Q: What surface of the gliding motility-associated lipoprotein GldH, from Solitalea, does this 93-residue minibinder cover?

Target: MFRSTRLFSKLFLFSLSCTLLMACTDNSVYNNTTTISDKGWFSNDKAVFDVKIDNPGKLAVYLDLRHTDDYKYSNLFLRMYVKNPDGKMQPTRVLEVKLAEKDGKWRGSGSGKLISQETYITNALDFSKPGSYRIEFEQFMRDDPLKEISDLGVKLIKE

Starting binder: MEERYSGFDYEIEPEPFDNFEDLASKVQNLEEYIDLLKIRFNYKADEDPEKYEKLLIKLEKLLEDYQNGKISEEEAKKRLDEIIDEYEKIEEQ

In silico complex, binder last:
Amino acid sequence: MFRSTRLFSKLFLFSLSCTLLMACTDNSVYNNTTTISDKGWFSNDKAVFDVKIDNPGKLAVYLDLRHTDDYKYSNLFLRMYVKNPDGKMQPTRVLEVKLAEKDGKWRGSGSGKLISQETYITNALDFSKPGSYRIEFEQFMRDDPLKEISDLGVKLIKE
Amino acid sequence: MEERYSGFDYEIEPEPFDNFEDLASKVQNLEEYIDLLKIRFNYKADEDPEKYEKLLIKLEKLLEDYQNGKISEEEAKKRLDEIIDEYEKIEEQ
Repeated sequence: MFRSTRLFSKLFLFSLSCTLLMACTDNSVYNNTTTISDKGWFSNDKAVFDVKIDNPGKLAVYLDLRHTDDYKYSNLFLRMYVKNPDGKMQPTRVLEVKLAEKDGKWRGSGSGKLISQETYITNALDFSKPGSYRIEFEQFMRDDPLKEISDLGVKLIKE
Repeated sequence: MEERYSGFDYEIEPEPFDNFEDLASKVQNLEEYIDLLKIRFNYKADEDPEKYEKLLIKLEKLLEDYQNGKISEEEAKKRLDEIIDEYEKIEEQ
């Protein structure tokens, strides 16, 4: 069992690793995650996502968030910036992501210290031109820095 | 530290509702202001959805008309003022 398990696990881990790399492109046009500093998320240190769009069209935008179980609010305010390939900015938007129910239960899932959550944001962003877009998120909370946010990611799915 | 997976042993709170005034002072455009109003009205709709859901629908229609170029910014601000006036009347009841 141990020898066979090691060889099988090695092949499985390699195959799983390759599968996971391919699965990062799941029906998604874009899927990427960045880590927020463990010193806190400063409002002037935006989370940045550079997105190349080859096939213009309507895209559903999802936000992937990981936070600790020590995060002290039931919500997260964000300001979203989108720069078009031609350098023009789309109007900025303010978002609220709800992280806990009214009774304090986390909406996300996980075990241990990290809670993971995926939230639909919008399908109304303008992706009508091919090229490189920049999507940025500013934490828009009163706390500066904001503590206990671990990771932020963006997923774009063709509608 | 308590395990939060199956429920919380203590309450956690949203960013205080009064913080919306501070956030409103920082908005950069009409769309952000409408975003904040929708958030505020959603908290009110938890208490009385019949009264506040109509305001949310009006805000969404206003934003759509403005973003599609059907109305000018001045017209959008006027409609927004009317929605805010309606909100204030509801709060008086």

A: It covers strands bearing the target's Phe77, Arg79, Arg93, Val94 and Glu96, along with neighboring loops. The binder's second helix lies against those strands, while its N-terminal loop reaches toward the target's Asp69 and Gly104. Every structure and outcome here comes from prediction, with nothing measured in an assay.

Q: With the starting binder as the reference, how does a mutant fare with aspartate in place of Glu32, phenylalanine in place of Tyr43, histidine in place of Asp46 and tyrosine in place of Leu63?

A: It is predicted to bind much more weakly, with no reliable pose. In the reference, Glu32 forms a salt bridge with the target's Arg79, and Tyr43 hydrogen-bonds to the target's Glu96. Aspartate is shorter and phenylalanine lacks the hydroxyl, but neither can be singled out here.

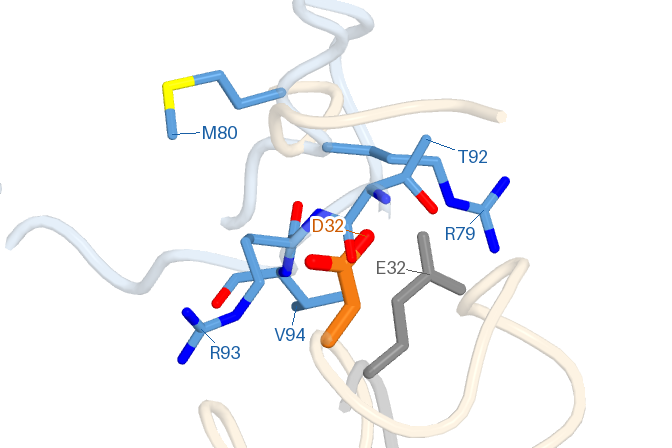
Aspartate in place of Glu32 near the target's Arg79 and Thr92, with the old side chain gray, the new orange and target residues blue. Here and below, any dashes link polar atoms that lie close in one sampled model; the discussion ignores those that don't recur across predictions.

Q: What about isoleucine in place of Phe20, in the first helix?

A: The modelled interaction is essentially unchanged, so the reference stays. Neither side chain makes steady contact with the target. The binder's Leu23 loses its packing against the target's Phe77 and Phe140, at no apparent cost.

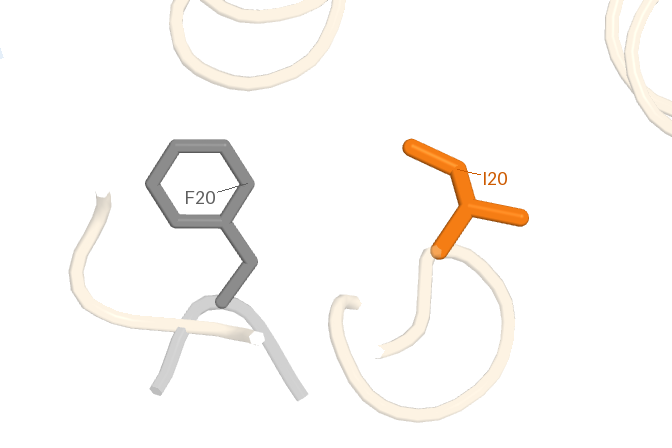
Isoleucine in place of the binder's Phe20.

Q: And tyrosine in place of Phe8, isoleucine in place of Leu23, lysine in place of Glu31 and tyrosine in place of Leu36?

A: The calculation strongly disfavors this mutant and settles on no pose. All these positions touch the target in the reference. Lysine may be repelled by the target's Arg93, or tyrosine may crowd the spot where Leu36 meets the target's Val94.

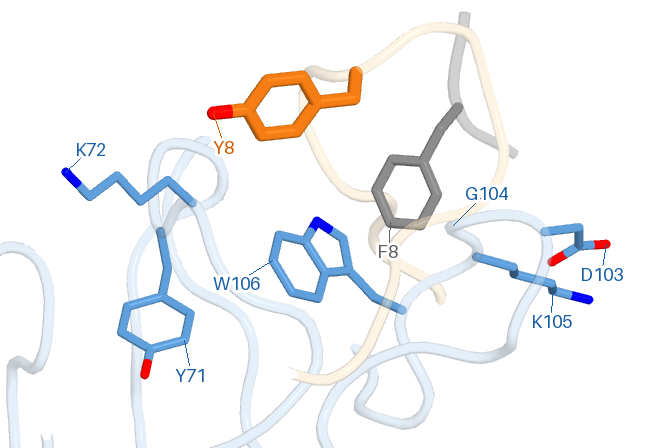
Tyrosine in place of Phe8, near the target's Lys72 and Gly104.

Q: How does lysine in place of Glu2 do?

A: It is predicted to boost binding and becomes the reference. Neither residue holds a steady contact, and the binder's Arg4 loses packing against the target's Trp106, so the contacts leave the gain unexplained.

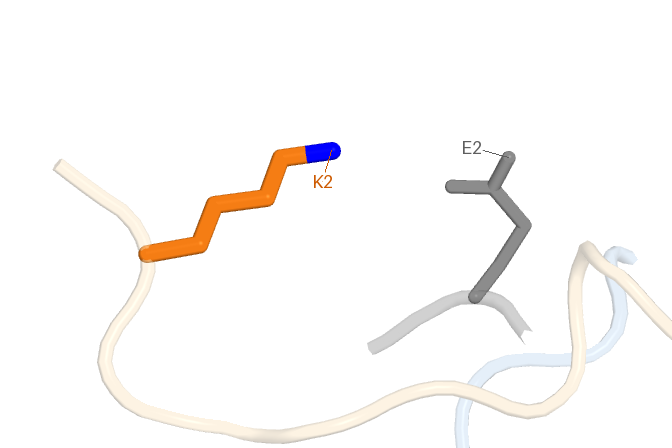
Lysine in place of the binder's Glu2.

Q: What follows from glutamine in place of Arg4, asparagine in place of Gln28, lysine in place of Ile39 and aspartate in place of Leu63?

A: The mutant scores far below the reference and sits in a different pose. Gln4 gains hydrogen bonds to the target's backbone at Trp106 and Gly112, but Asn28 gives up packing against the target's Arg79. Lys39 brings a charge beside the target's Phe77, which may suit isoleucine better.

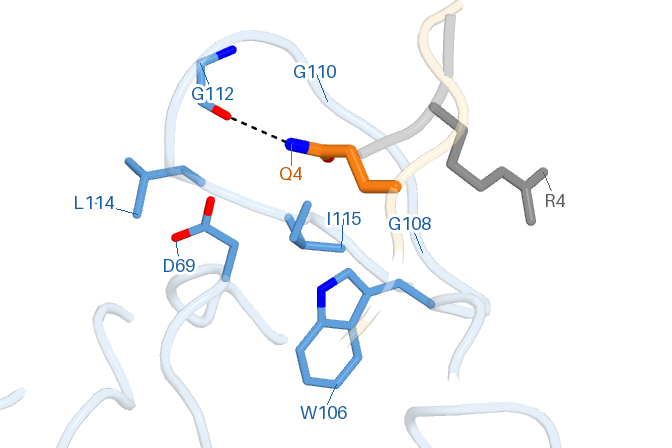
Glutamine in place of Arg4, near the target's Trp106, Gly112 and Ile115.

Q: What of phenylalanine in place of Gly7, tyrosine in place of Pro14, leucine in place of Lys26 and glutamate in place of Asp46?

A: Predicted binding holds about level, and the reference stays. As the pose shifts, Leu26 nestles against the target's Phe77, Val94 and Phe140, and position 46 switches its salt bridge from the target's Lys98 to Arg107. Phe7 loses glycine's backbone hydrogen bond to the target's Gly104. Gains and losses may cancel.

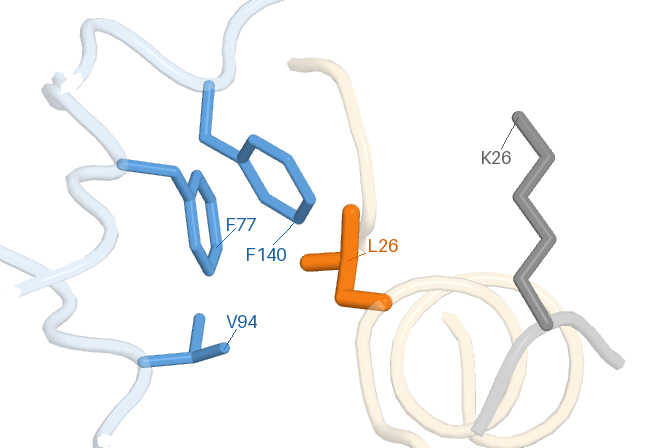
Leucine in place of Lys26, beside the target's Phe77, Val94 and Phe140.

Q: And glutamine in place of Glu32, in the second helix?

A: The modelled interaction gets much weaker, and the pose moves. Glu32 pairs with the target's Arg79, hydrogen-bonds to its Thr92 and rests against its Arg93 and Val94, whereas glutamine only grazes Thr92. The side chains are similar in size, which suggests the negative charge matters.

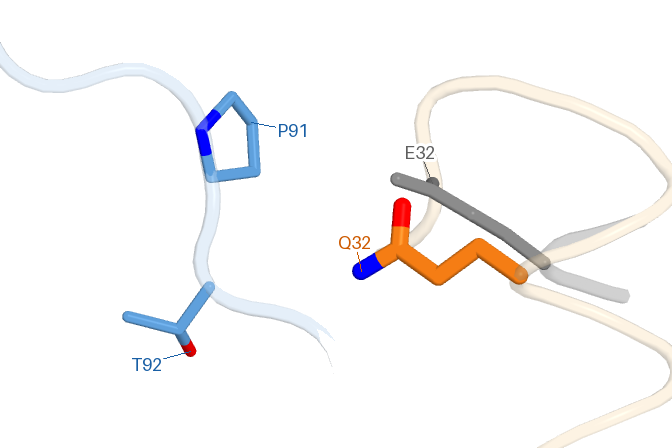
Glutamine in place of Glu32, near the target's Pro91 and Thr92.

Q: How about phenylalanine in place of Tyr10, histidine in place of Glu13, aspartate in place of Glu31 and leucine in place of Asp35?

A: Together they are predicted to diminish binding sharply, leaving no dependable pose. Leucine cannot reproduce Asp35's salt bridge to the target's Arg93 or its side-chain hydrogen bonding. That is a plausible cause, though the other replacements may contribute.

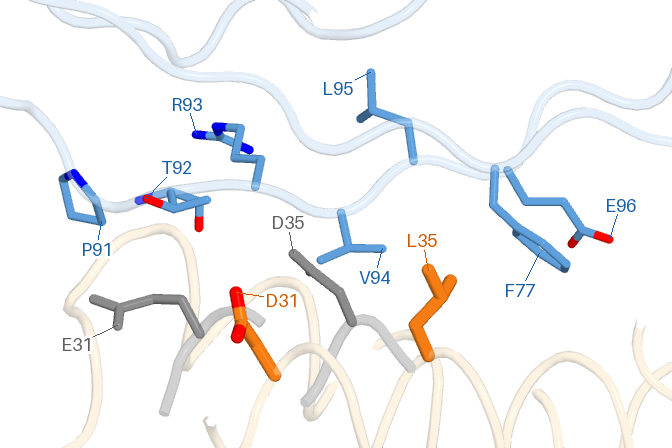
Leucine in place of Asp35 and aspartate in place of Glu31, near the target's Arg93 and Val94.

Q: What does aspartate in place of Glu32 do alone?

A: It scores far below the reference, and no convincing pose emerges. Aspartate keeps the charge but is a carbon shorter, probably too short to engage the target's Arg79 and Thr92 together. Given the glutamine result, this position appears to need both charge and reach.

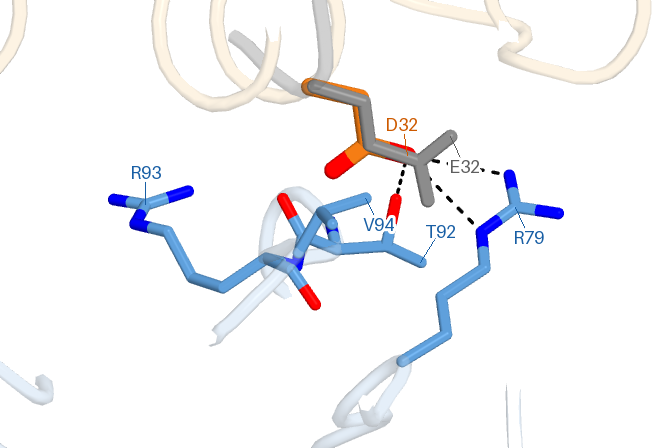
Aspartate in place of Glu32, with the target's Arg79, Thr92, Arg93 and Val94.

Q: And histidine in place of Tyr10, in the N-terminal loop?

A: The calculation finds little difference, so the reference is kept. Tyrosine has no steady partner and histidine merely brushes the target's Asp69 and Asp70, so this position seems peripheral.

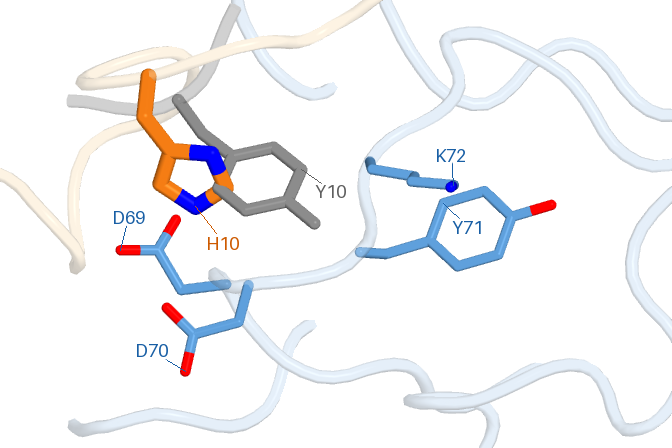
Histidine in place of Tyr10, near the target's Asp69 and Asp70.

Q: What happens with glutamate in place of Asp18, arginine in place of Lys26, histidine in place of Tyr43 and glutamate in place of Gln67?

A: This mutant is predicted to bind more tightly and becomes the reference. Arg26 adds a hydrogen bond to the backbone of the target's Phe140, despite lying near its like-charged Arg142. Glu67, in the third helix, gains a salt bridge to the target's Arg93, while Glu18 loses aspartate's bridge to Arg142. His43 preserves the hydrogen bond to the target's Glu96. The pose also shifts, bringing the binder's Tyr5 and Ser6 against the target's Gly104. No single replacement can take the credit.

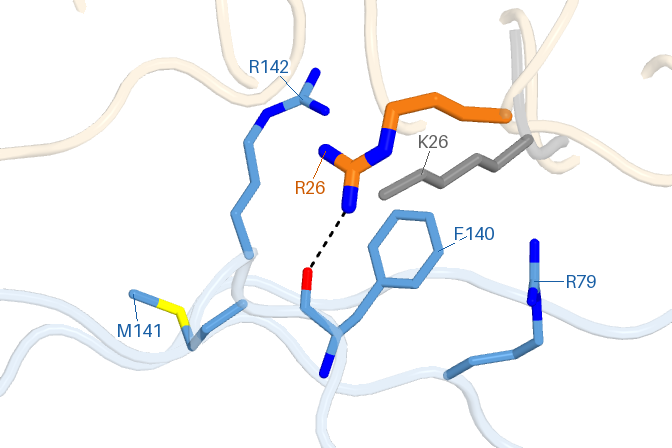
Arginine in place of Lys26, with the target's Arg79, Phe140 and Arg142.

Q: What about arginine in place of Tyr5, phenylalanine in place of Pro14, tyrosine in place of Arg26 and leucine in place of His43?

A: The modelled interaction becomes far weaker. In a shifted pose, Arg5 lets go of the target's loop around Gly104, Phe14 leaves its Tyr73 and Met141, and Leu43 loses its Glu96. Tyr26 retains only a backbone hydrogen bond to the target's Arg79. Any of these losses could matter.

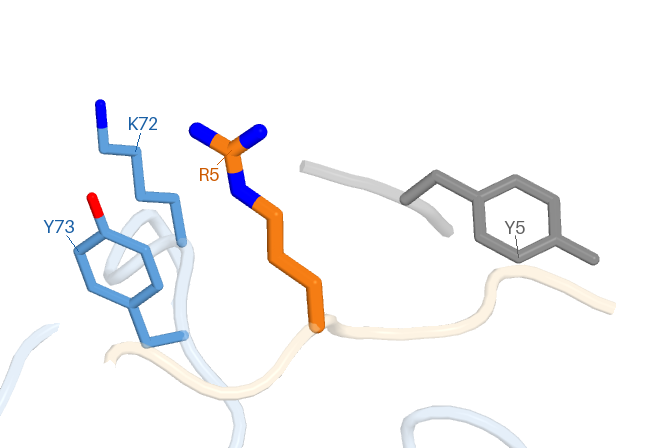
Arginine in place of Tyr5, near the target's Lys72 and Tyr73.

Q: How does asparagine in place of Asp35 fare?

A: It is predicted to bind more weakly. Asparagine still hydrogen-bonds to the backbone of the target's Val94 but loses the salt bridge to its Arg93. The binder's Glu31 and Glu67 also part from that arginine, suggesting that Asp35's charge helps organize the cluster.

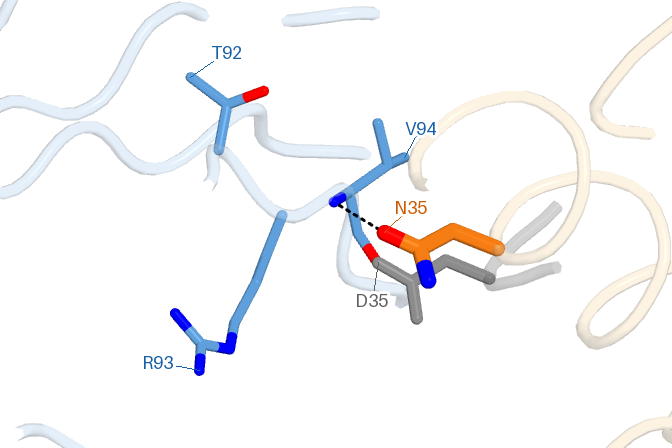
Asparagine in place of Asp35, beside the target's Arg93 and Val94.

Q: And glutamine in place of Asn19?

A: The calculation disfavors it. The longer side chain reaches the target's Arg142, where asparagine has no steady contact. However, the pose shifts and the binder's Ser6 loses its backbone hydrogen bond to the target's Gly104 and its packing against Trp106, perhaps outweighing that gain.

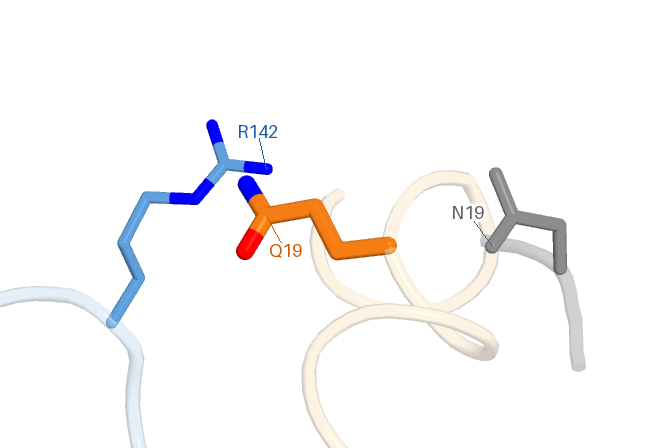
Glutamine in place of Asn19, beside the target's Arg142.

Q: What of glutamine in place of Ser6, methionine in place of Phe8, histidine in place of Asp35 and glutamine in place of Leu63?

A: They are predicted to diminish binding greatly. The pose shifts, Gln6 loses serine's hydrogen bonds to the target's Gly104, and Met8 leaves the patch around its Tyr73 and Ala100. His35, like asparagine, forms no salt bridge to the target's Arg93. Both loop and helix may suffer.

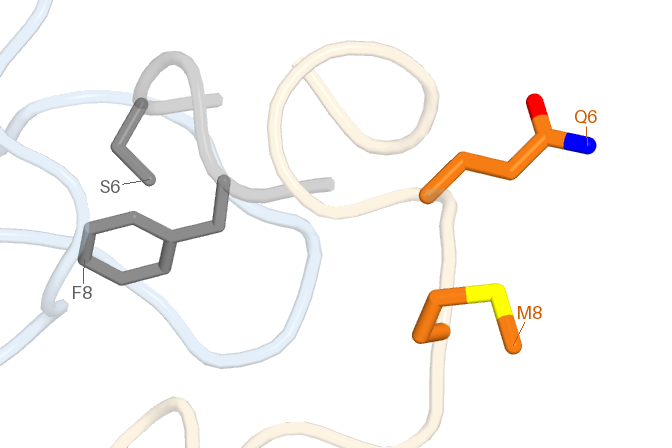
Methionine in place of the binder's Phe8 and glutamine in place of its Ser6.

Q: And tyrosine in place of Arg4, aspartate in place of Phe8, leucine in place of Ile12 and phenylalanine in place of Glu32?

A: The mutant scores far below the reference, without a trustworthy pose. It removes the charges that pair with the target's Asp69 and Arg79, along with Phe8's ring. The single replacements at Glu32 suggest that losing it could be enough.

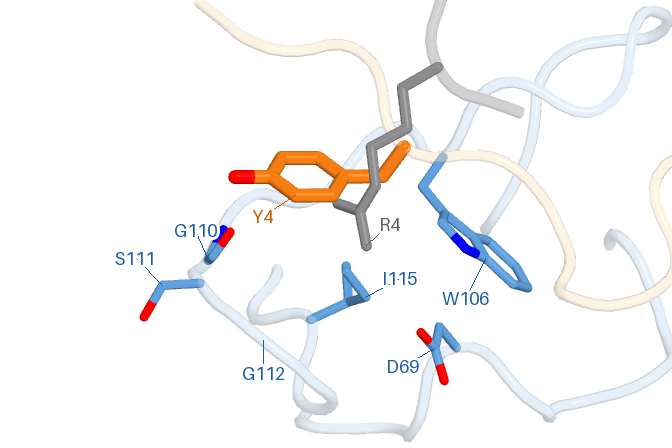
Tyrosine in place of Arg4, near the target's Asp69 and Trp106.

Q: Which design is best overall?

A: The one carrying Lys2, Glu18, Arg26, His43 and Glu67. It is predicted to bind much more tightly than the starting binder, with a confidently modelled interface.

Final binder: MKERYSGFDYEIEPEPFENFEDLASRVQNLEEYIDLLKIRFNHKADEDPEKYEKLLIKLEKLLEDYENGKISEEEAKKRLDEIIDEYEKIEEQ

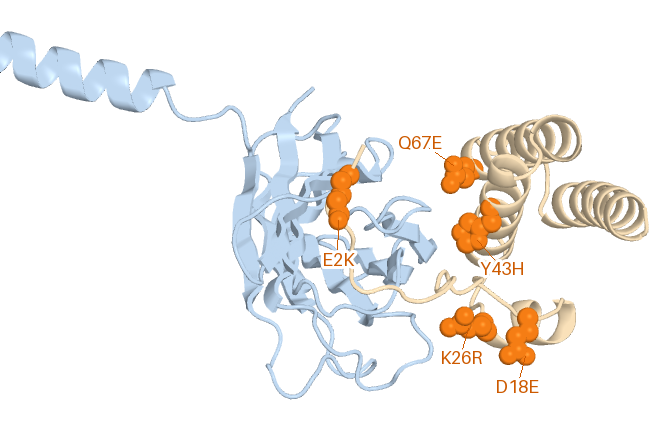
The final complex, with the target pale blue, the binder pale orange and side chains that differ from the start as orange spheres.

Q: What does this target want from a binder?

A: The predictions most clearly favor acidic side chains facing the target's arginines: glutamate at binder position 32 for Arg79, and aspartate at 35 for Arg93. With less direct evidence, they favor hydrophobic residues at 36 and 39 over the target's Val94 and Phe77, a hydrogen-bond donor at 43 for its Glu96, and Tyr5, Ser6 and Phe8 holding the binder's loop against the target's Gly104. Arg26 and Glu67 fit, though their individual benefit is unknown, while positions 10 and 20 tolerate the replacements tried. The calculation argues against shortening Glu32, neutralizing Glu32 or Asp35, and gaining a peripheral contact at the expense of the N-terminal loop's hold.